Edits to an antibody Fv against a clostridial sporulation protein

The target is a sporulation protein from Clostridia: MRLYDEILKKLGGGESELAAGARYTVLPGRGGYFQGVKTVSEFSPERVILCFRRAVLEIEGCNFTVEKYCDGDLELSGKILCIKLSEG

The starting Fv, with heavy (H:) and light (L:) chains each numbered sequentially: VH: EVQLVESGGGLVQPGGSLRLSCVASGFWFRYSSMNWVRQAPGKGLEWLSYINKDSSTIYYADSVKGRFTISRDNAKNSMYLQMNSLRAEDTAVYYCVRNELFDVGGRFFGIMLSWGQGTLVTVSS VL: DIVMTQSPLSLPVTPGEPASISCRSSQSLLSNGANYLDWYLQKPGQSPQLLIYLASNRASGVPDRFSGSGSGTDFTLKISRVEAEDVGVYYCMQSLGLPTFGQGTRLEIK

All structures and binding outcomes here are computed predictions, not measurements.

The first mutant changes H:tryptophan 28 to proline in CDR-H1. The tryptophan lies against target Cys51, Arg54, Ala55, Val56 and Gly88 and hydrogen-bonds to the backbone of target Phe52. Compared with the starting design, the predicted outcome is a large loss. The model cannot place the mutant reliably. Proline probably covers too little surface, and it has no hydrogen-bond donor.

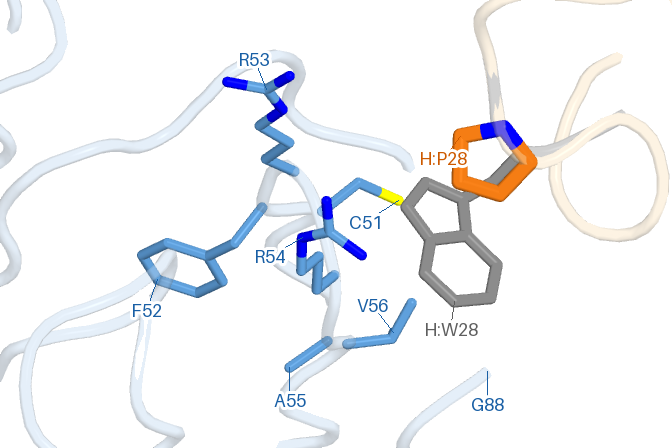
H:tryptophan 28 (gray) to proline (orange), overlaid on the earlier pose, with target Cys51 through Val56 and Gly88 in blue. The close-ups each come from a single predicted structure, whose polar contacts are dashed; some don't hold up in repeat predictions, and the text doesn't count them.

Also in CDR-H1, H:tyrosine 31 to threonine replaces a residue that rests on target Ile49, Cys51 and Val56, hydrogen-bonds to target Glu58, and bonds through its backbone to target Ser41. The prediction: a far worse binder. No dependable pose emerges. A short, branched side chain likely cannot reach across the ring's patch.

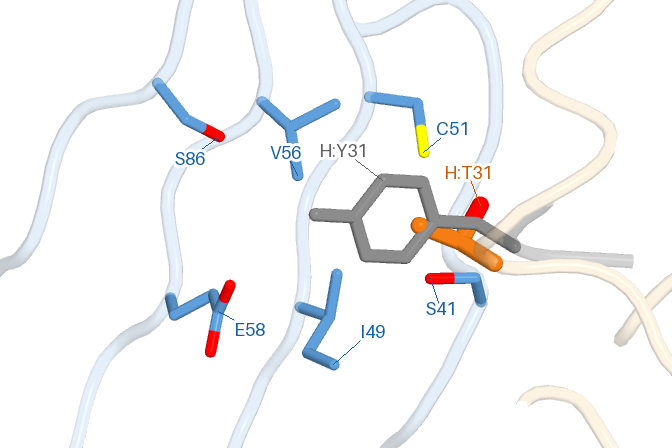
H:tyrosine 31 to threonine, with target Ser41, Ile49, Cys51, Val56 and Glu58.

In CDR-H3, H:leucine 101 to glutamate alters a side chain touching target Val40, Ser41 and Glu42. The computed verdict is strongly detrimental, and the complex is left uncertain. Trading a nonpolar contact for a negative charge beside target Glu42 is a plausible cause.

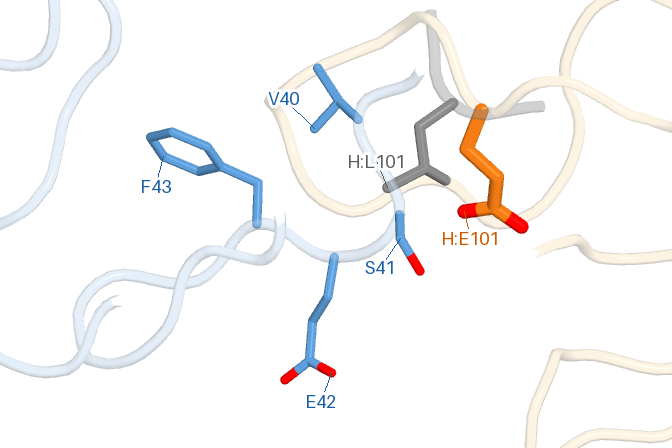
H:leucine 101 to glutamate, with target Val40, Ser41, Glu42 and Phe43.

Consider H:phenylalanine 108 to isoleucine, where the CDR-H3 ring sits among target Val40, Phe43, Val66 and Tyr69. The edit greatly worsens predicted binding and gives no trustworthy placement. Isoleucine is hydrophobic too, so this site seems to need the ring's size or flatness.

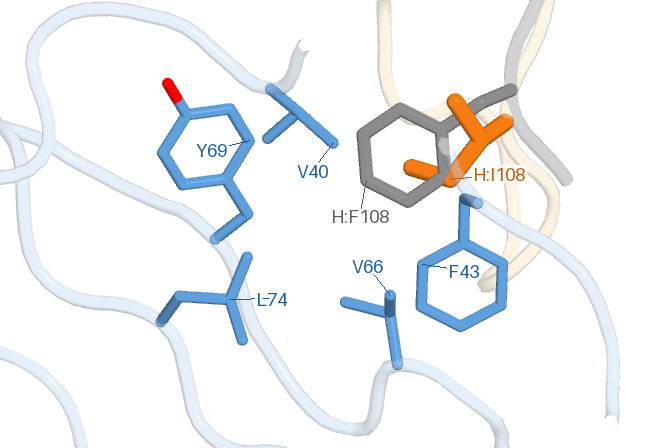
H:phenylalanine 108 to isoleucine, with target Val40, Phe43, Val66 and Tyr69.

The edit H:tyrosine 31 to lysine puts a flexible cation where the ring meets target Ile49, Cys51, Val56 and Glu58. Affinity is estimated to be far lower than that of the running best. The binding geometry is unresolved. Any attraction to target Glu58 apparently fails to replace the ring's packing.

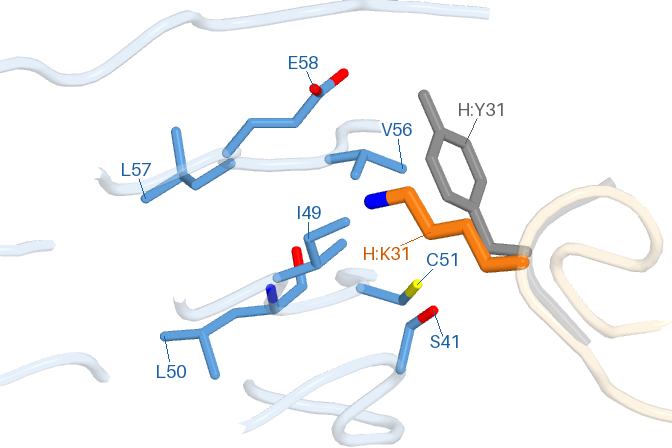
H:tyrosine 31 to lysine, overlaid on the earlier pose, with target Ile49, Cys51, Val56 and Glu58.

If the binder undergoes H:phenylalanine 108 to aspartate, at the ring contacting target Val40, Phe43, Val66 and Tyr69, its complex is expected to form much less readily. The model settles on no clear arrangement. Burying a small carboxylate among these side chains would probably be costly.

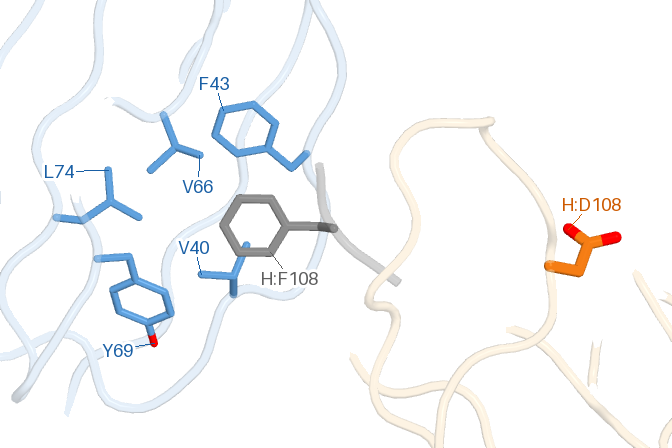
H:phenylalanine 108 to aspartate, overlaid on the earlier pose, with target Val40, Phe43, Val66 and Tyr69.

With H:tryptophan 28 to tyrosine, a smaller aromatic replaces the indole that spans target Cys51, Arg54, Ala55, Val56 and Gly88. Against the running best, the modelled outcome is a loss. Tyrosine keeps that packing except at target Gly88, and hydrogen-bonds to the target backbone at Arg54 and Ala55 instead of Phe52. The broader indole likely fits better.

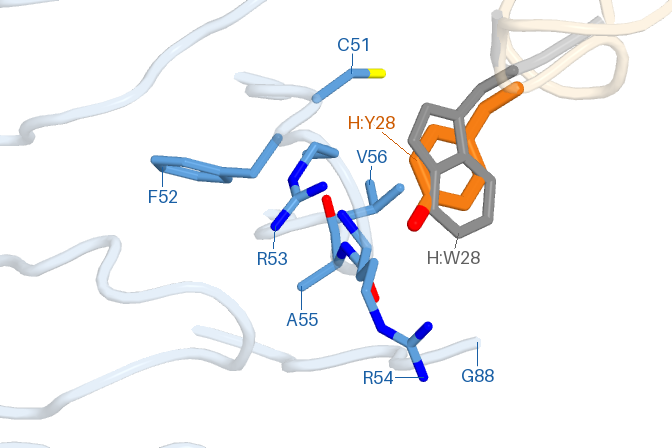
H:tryptophan 28 to tyrosine, with target Cys51 through Val56 and Gly88.

Next is H:glycine 106 to asparagine, at a CDR-H3 position that only grazes target Val66. The prediction: a worse binder. Asparagine makes fuller contact with that valine, so the contacts do not explain the result. Perhaps the loop gives up glycine's flexibility for too little in return.

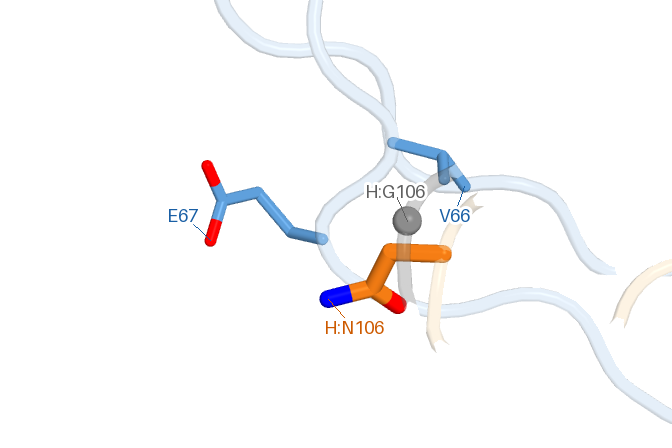
H:glycine 106 to asparagine, with target Val66 and Glu67.

The edit H:phenylalanine 108 to tyrosine adds a hydroxyl to the ring lodged against target Val40, Phe43, Val66 and Tyr69. The computed verdict is strongly detrimental, with no reliable bound structure. So large an effect from one hydroxyl suggests a snug site with little tolerance for polarity.

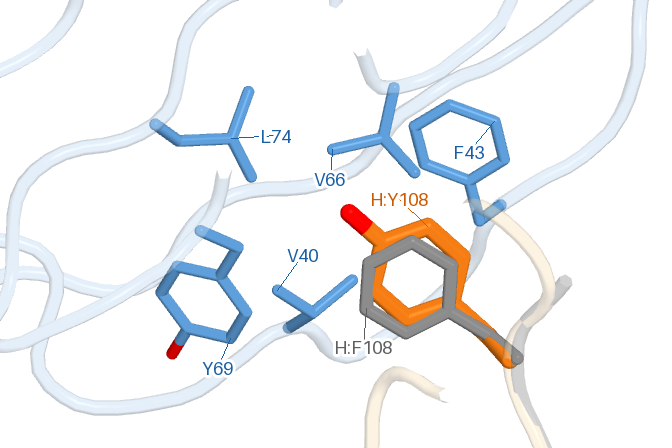
H:phenylalanine 108 to tyrosine, overlaid on the earlier pose, with target Val40, Phe43, Val66 and Tyr69.

Consider H:tyrosine 31 to leucine, at the residue linking target Ser41, Ile49, Cys51, Val56 and Glu58. It worsens modelled binding. Leucine keeps the backbone bond to target Ser41 and touches target Cys51 and Val56, but loses target Ile49 and Glu58. Partial coverage of the patch may explain why it costs less than threonine or lysine.

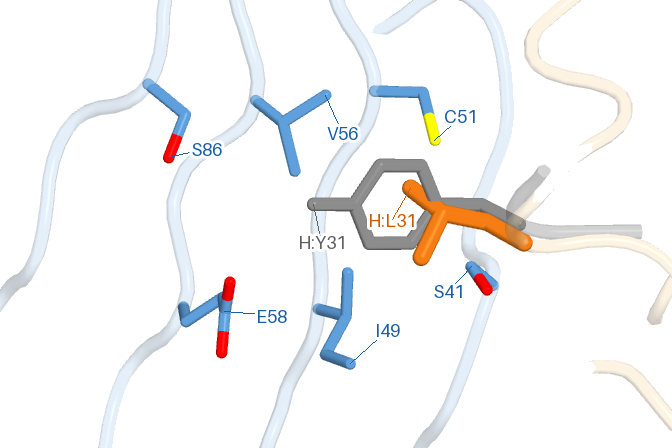
H:tyrosine 31 to leucine, with target Ser41, Ile49, Cys51, Val56 and Glu58.

In H:phenylalanine 108 to histidine, an imidazole replaces the ring adjoining target Val40, Phe43, Val66 and Tyr69. Estimated affinity is far below that of the running best, still the starting design. The pose is uncertain. Aromaticity seems insufficient when the ring is smaller and polar.

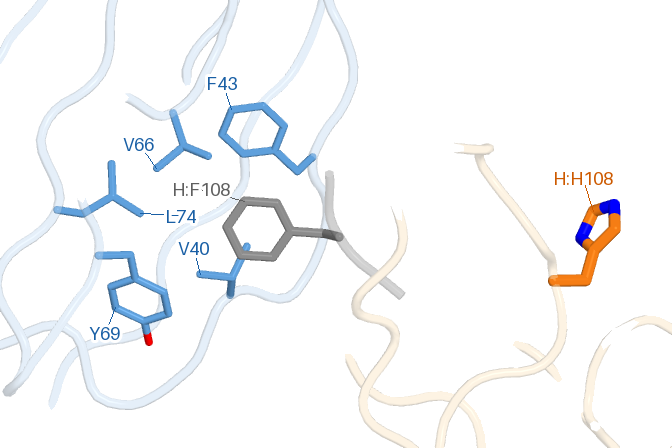
H:phenylalanine 108 to histidine, overlaid on the earlier pose, with target Val40, Phe43, Val66 and Tyr69.

The edit H:aspartate 103 to phenylalanine changes a CDR-H3 residue that just brushes target Val66 and Tyr69. With it, the complex is expected to form more readily. The new ring settles against both residues, although H:Leu101 loses contact with target Ser41. A nonpolar ring probably suits this surface better than a carboxylate, extending the cluster around H:Phe108. This mutant becomes the running best.

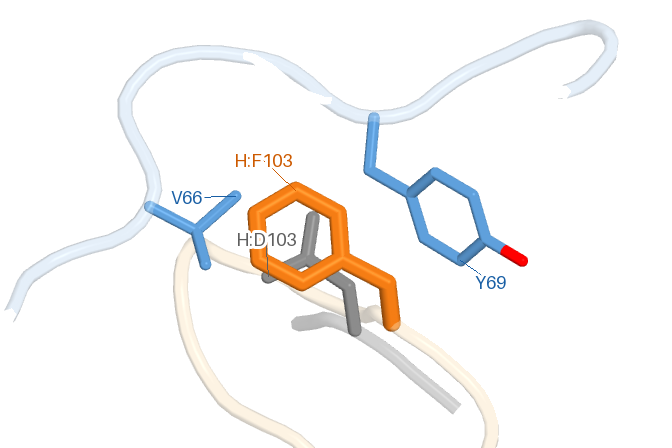
H:aspartate 103 to phenylalanine, with target Val66 and Tyr69.

On that background, H:phenylalanine 108 to glutamate replaces the ring facing target Val40, Phe43, Val66 and Tyr69. The predicted outcome is a large loss, without a well-defined complex. As with aspartate, charge in a hydrophobic site is the likely problem, and H:Phe103 does not compensate.

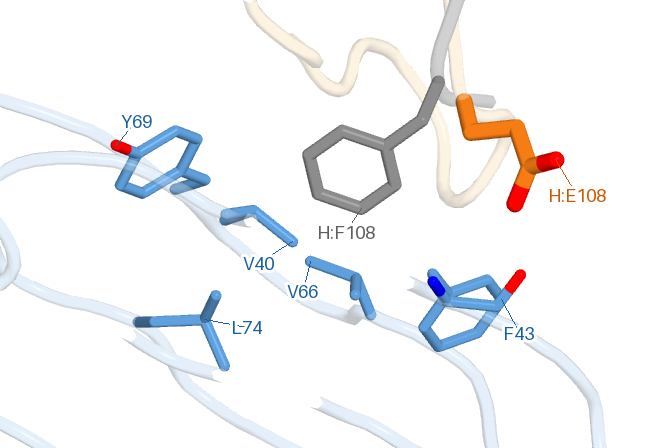
H:phenylalanine 108 to glutamate, with target Val40, Phe43, Val66 and Tyr69.

At the base of CDR-H3, H:arginine 98 to glutamine changes a residue in marginal contact with target Thr39. The prediction: essentially no change in binding. Glutamine makes no consistent target contact, suggesting that the arginine's contact contributes little. The running best keeps arginine.

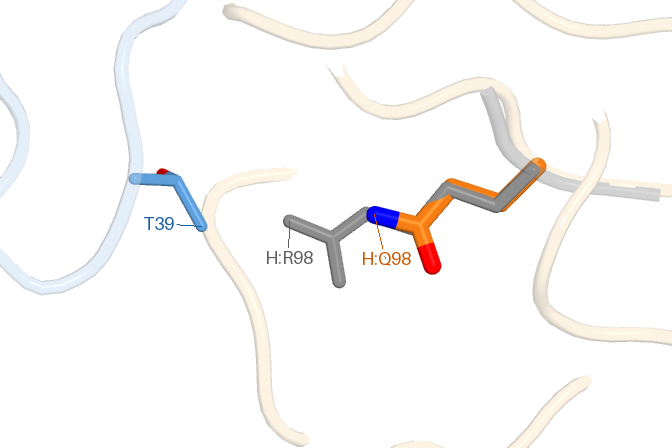
H:arginine 98 to glutamine, with target Thr39.

The edit H:phenylalanine 103 to glutamine swaps the ring on target Val66 and Tyr69 for an amide. The computed verdict is detrimental. Glutamine retains target Tyr69 but loses target Val66, while H:Leu101 regains target Ser41. Covering the valine appears to matter more than touching the serine, and H:Phe103 stays.

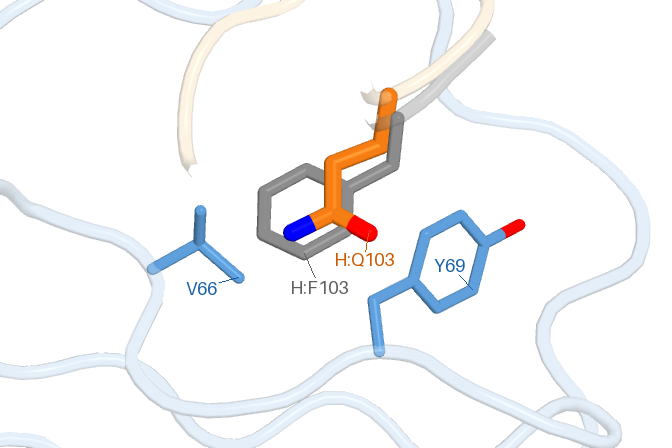
H:phenylalanine 103 to glutamine, with target Val66 and Tyr69.

Consider H:glycine 106 to lysine, at a position with no lasting target contact in the running best. It improves predicted binding. Lysine forms a salt bridge with target Glu67, and H:Phe103 now also reaches target Lys68. Length and positive charge likely offer what asparagine could not, though asparagine was tried without H:Phe103. This mutant, carrying H:Phe103 and H:Lys106, becomes the running best.

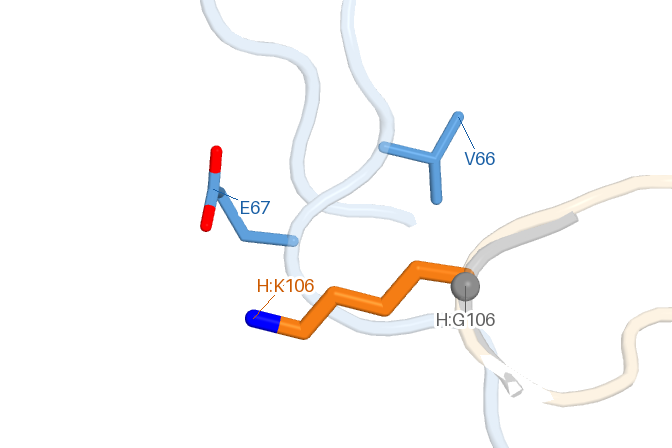
H:glycine 106 to lysine, with target Val66 and Glu67.

The edit H:tryptophan 28 to tyrosine returns on this background, where the indole still covers target Cys51, Arg54, Ala55, Val56 and Gly88. Affinity is estimated to be lower than that of the running best. Tyrosine hydrogen-bonds to the target backbone from Phe52 through Ala55 but stops packing against target Arg54 and Ala55, and H:Tyr31 loses target Cys51. Added hydrogen bonds apparently do not repay the lost packing.

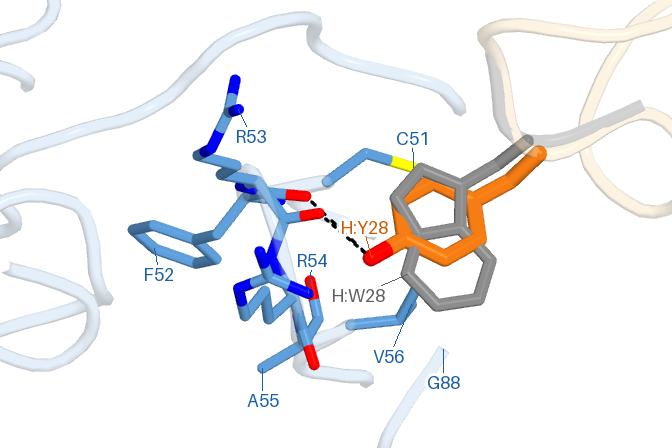
H:tryptophan 28 to tyrosine, with target Cys51 through Val56 and Gly88.

If the binder undergoes H:tyrosine 31 to asparagine, at the residue touching target Ser41, Ile49, Cys51, Val56 and Glu58, its complex is expected to form less readily. Asparagine keeps the backbone bond and lies against target Ser41 and Cys51, but misses target Ile49, Val56 and Glu58. Like leucine, it probably lacks tyrosine's reach.

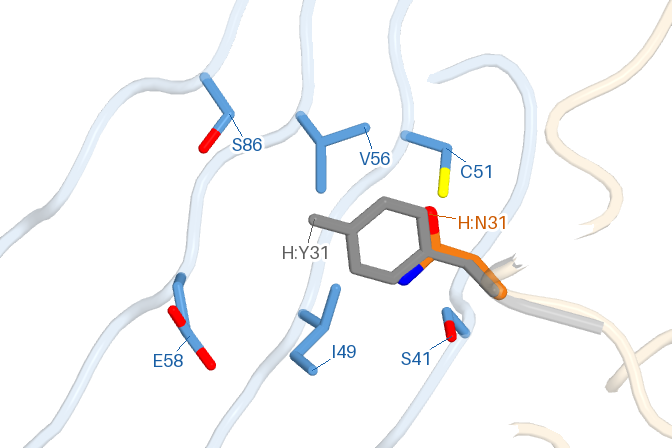
H:tyrosine 31 to asparagine, with target Ser41, Ile49, Cys51, Val56 and Glu58.

The overall best design combines H:aspartate 103 to phenylalanine with H:glycine 106 to lysine. It is predicted to bind far better than the start, and its interface is modelled with confidence.

Its sequence: VH: EVQLVESGGGLVQPGGSLRLSCVASGFWFRYSSMNWVRQAPGKGLEWLSYINKDSSTIYYADSVKGRFTISRDNAKNSMYLQMNSLRAEDTAVYYCVRNELFFVGKRFFGIMLSWGQGTLVTVSS VL: DIVMTQSPLSLPVTPGEPASISCRSSQSLLSNGANYLDWYLQKPGQSPQLLIYLASNRASGVPDRFSGSGSGTDFTLKISRVEAEDVGVYYCMQSLGLPTFGQGTRLEIK

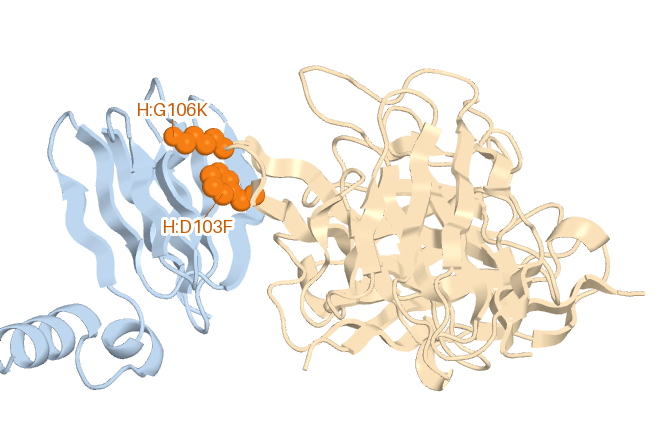
The whole final complex, with the target pale blue, the binder pale orange and the side chains that differ from the start as orange spheres.

The predictions favor a heavy-chain interface built on aromatic side chains. H:Trp28 supplies a broad ring over target Cys51, Arg54, Ala55 and Val56, with a hydrogen bond to the backbone of target Phe52. H:Tyr31 covers target Ile49, Cys51 and Val56 while reaching target Glu58. H:Phe108, among target Val40, Phe43, Val66 and Tyr69, appears especially exacting, since even tyrosine and isoleucine bring large losses.

Around these anchors, the predictions favor nonpolar side chains, with H:Leu101 on target Val40 and Glu42 and H:Phe103 on target Val66, Lys68 and Tyr69. They also favor a long cation, H:Lys106, beside target Glu67. H:Lys53 pairs with target Glu42 and H:Glu100 touches target Thr39, but neither is tested by an edit. The changes to avoid are smaller replacements for the aromatic residues, any added polarity at H:108, an acid at H:101 and asparagine at H:106.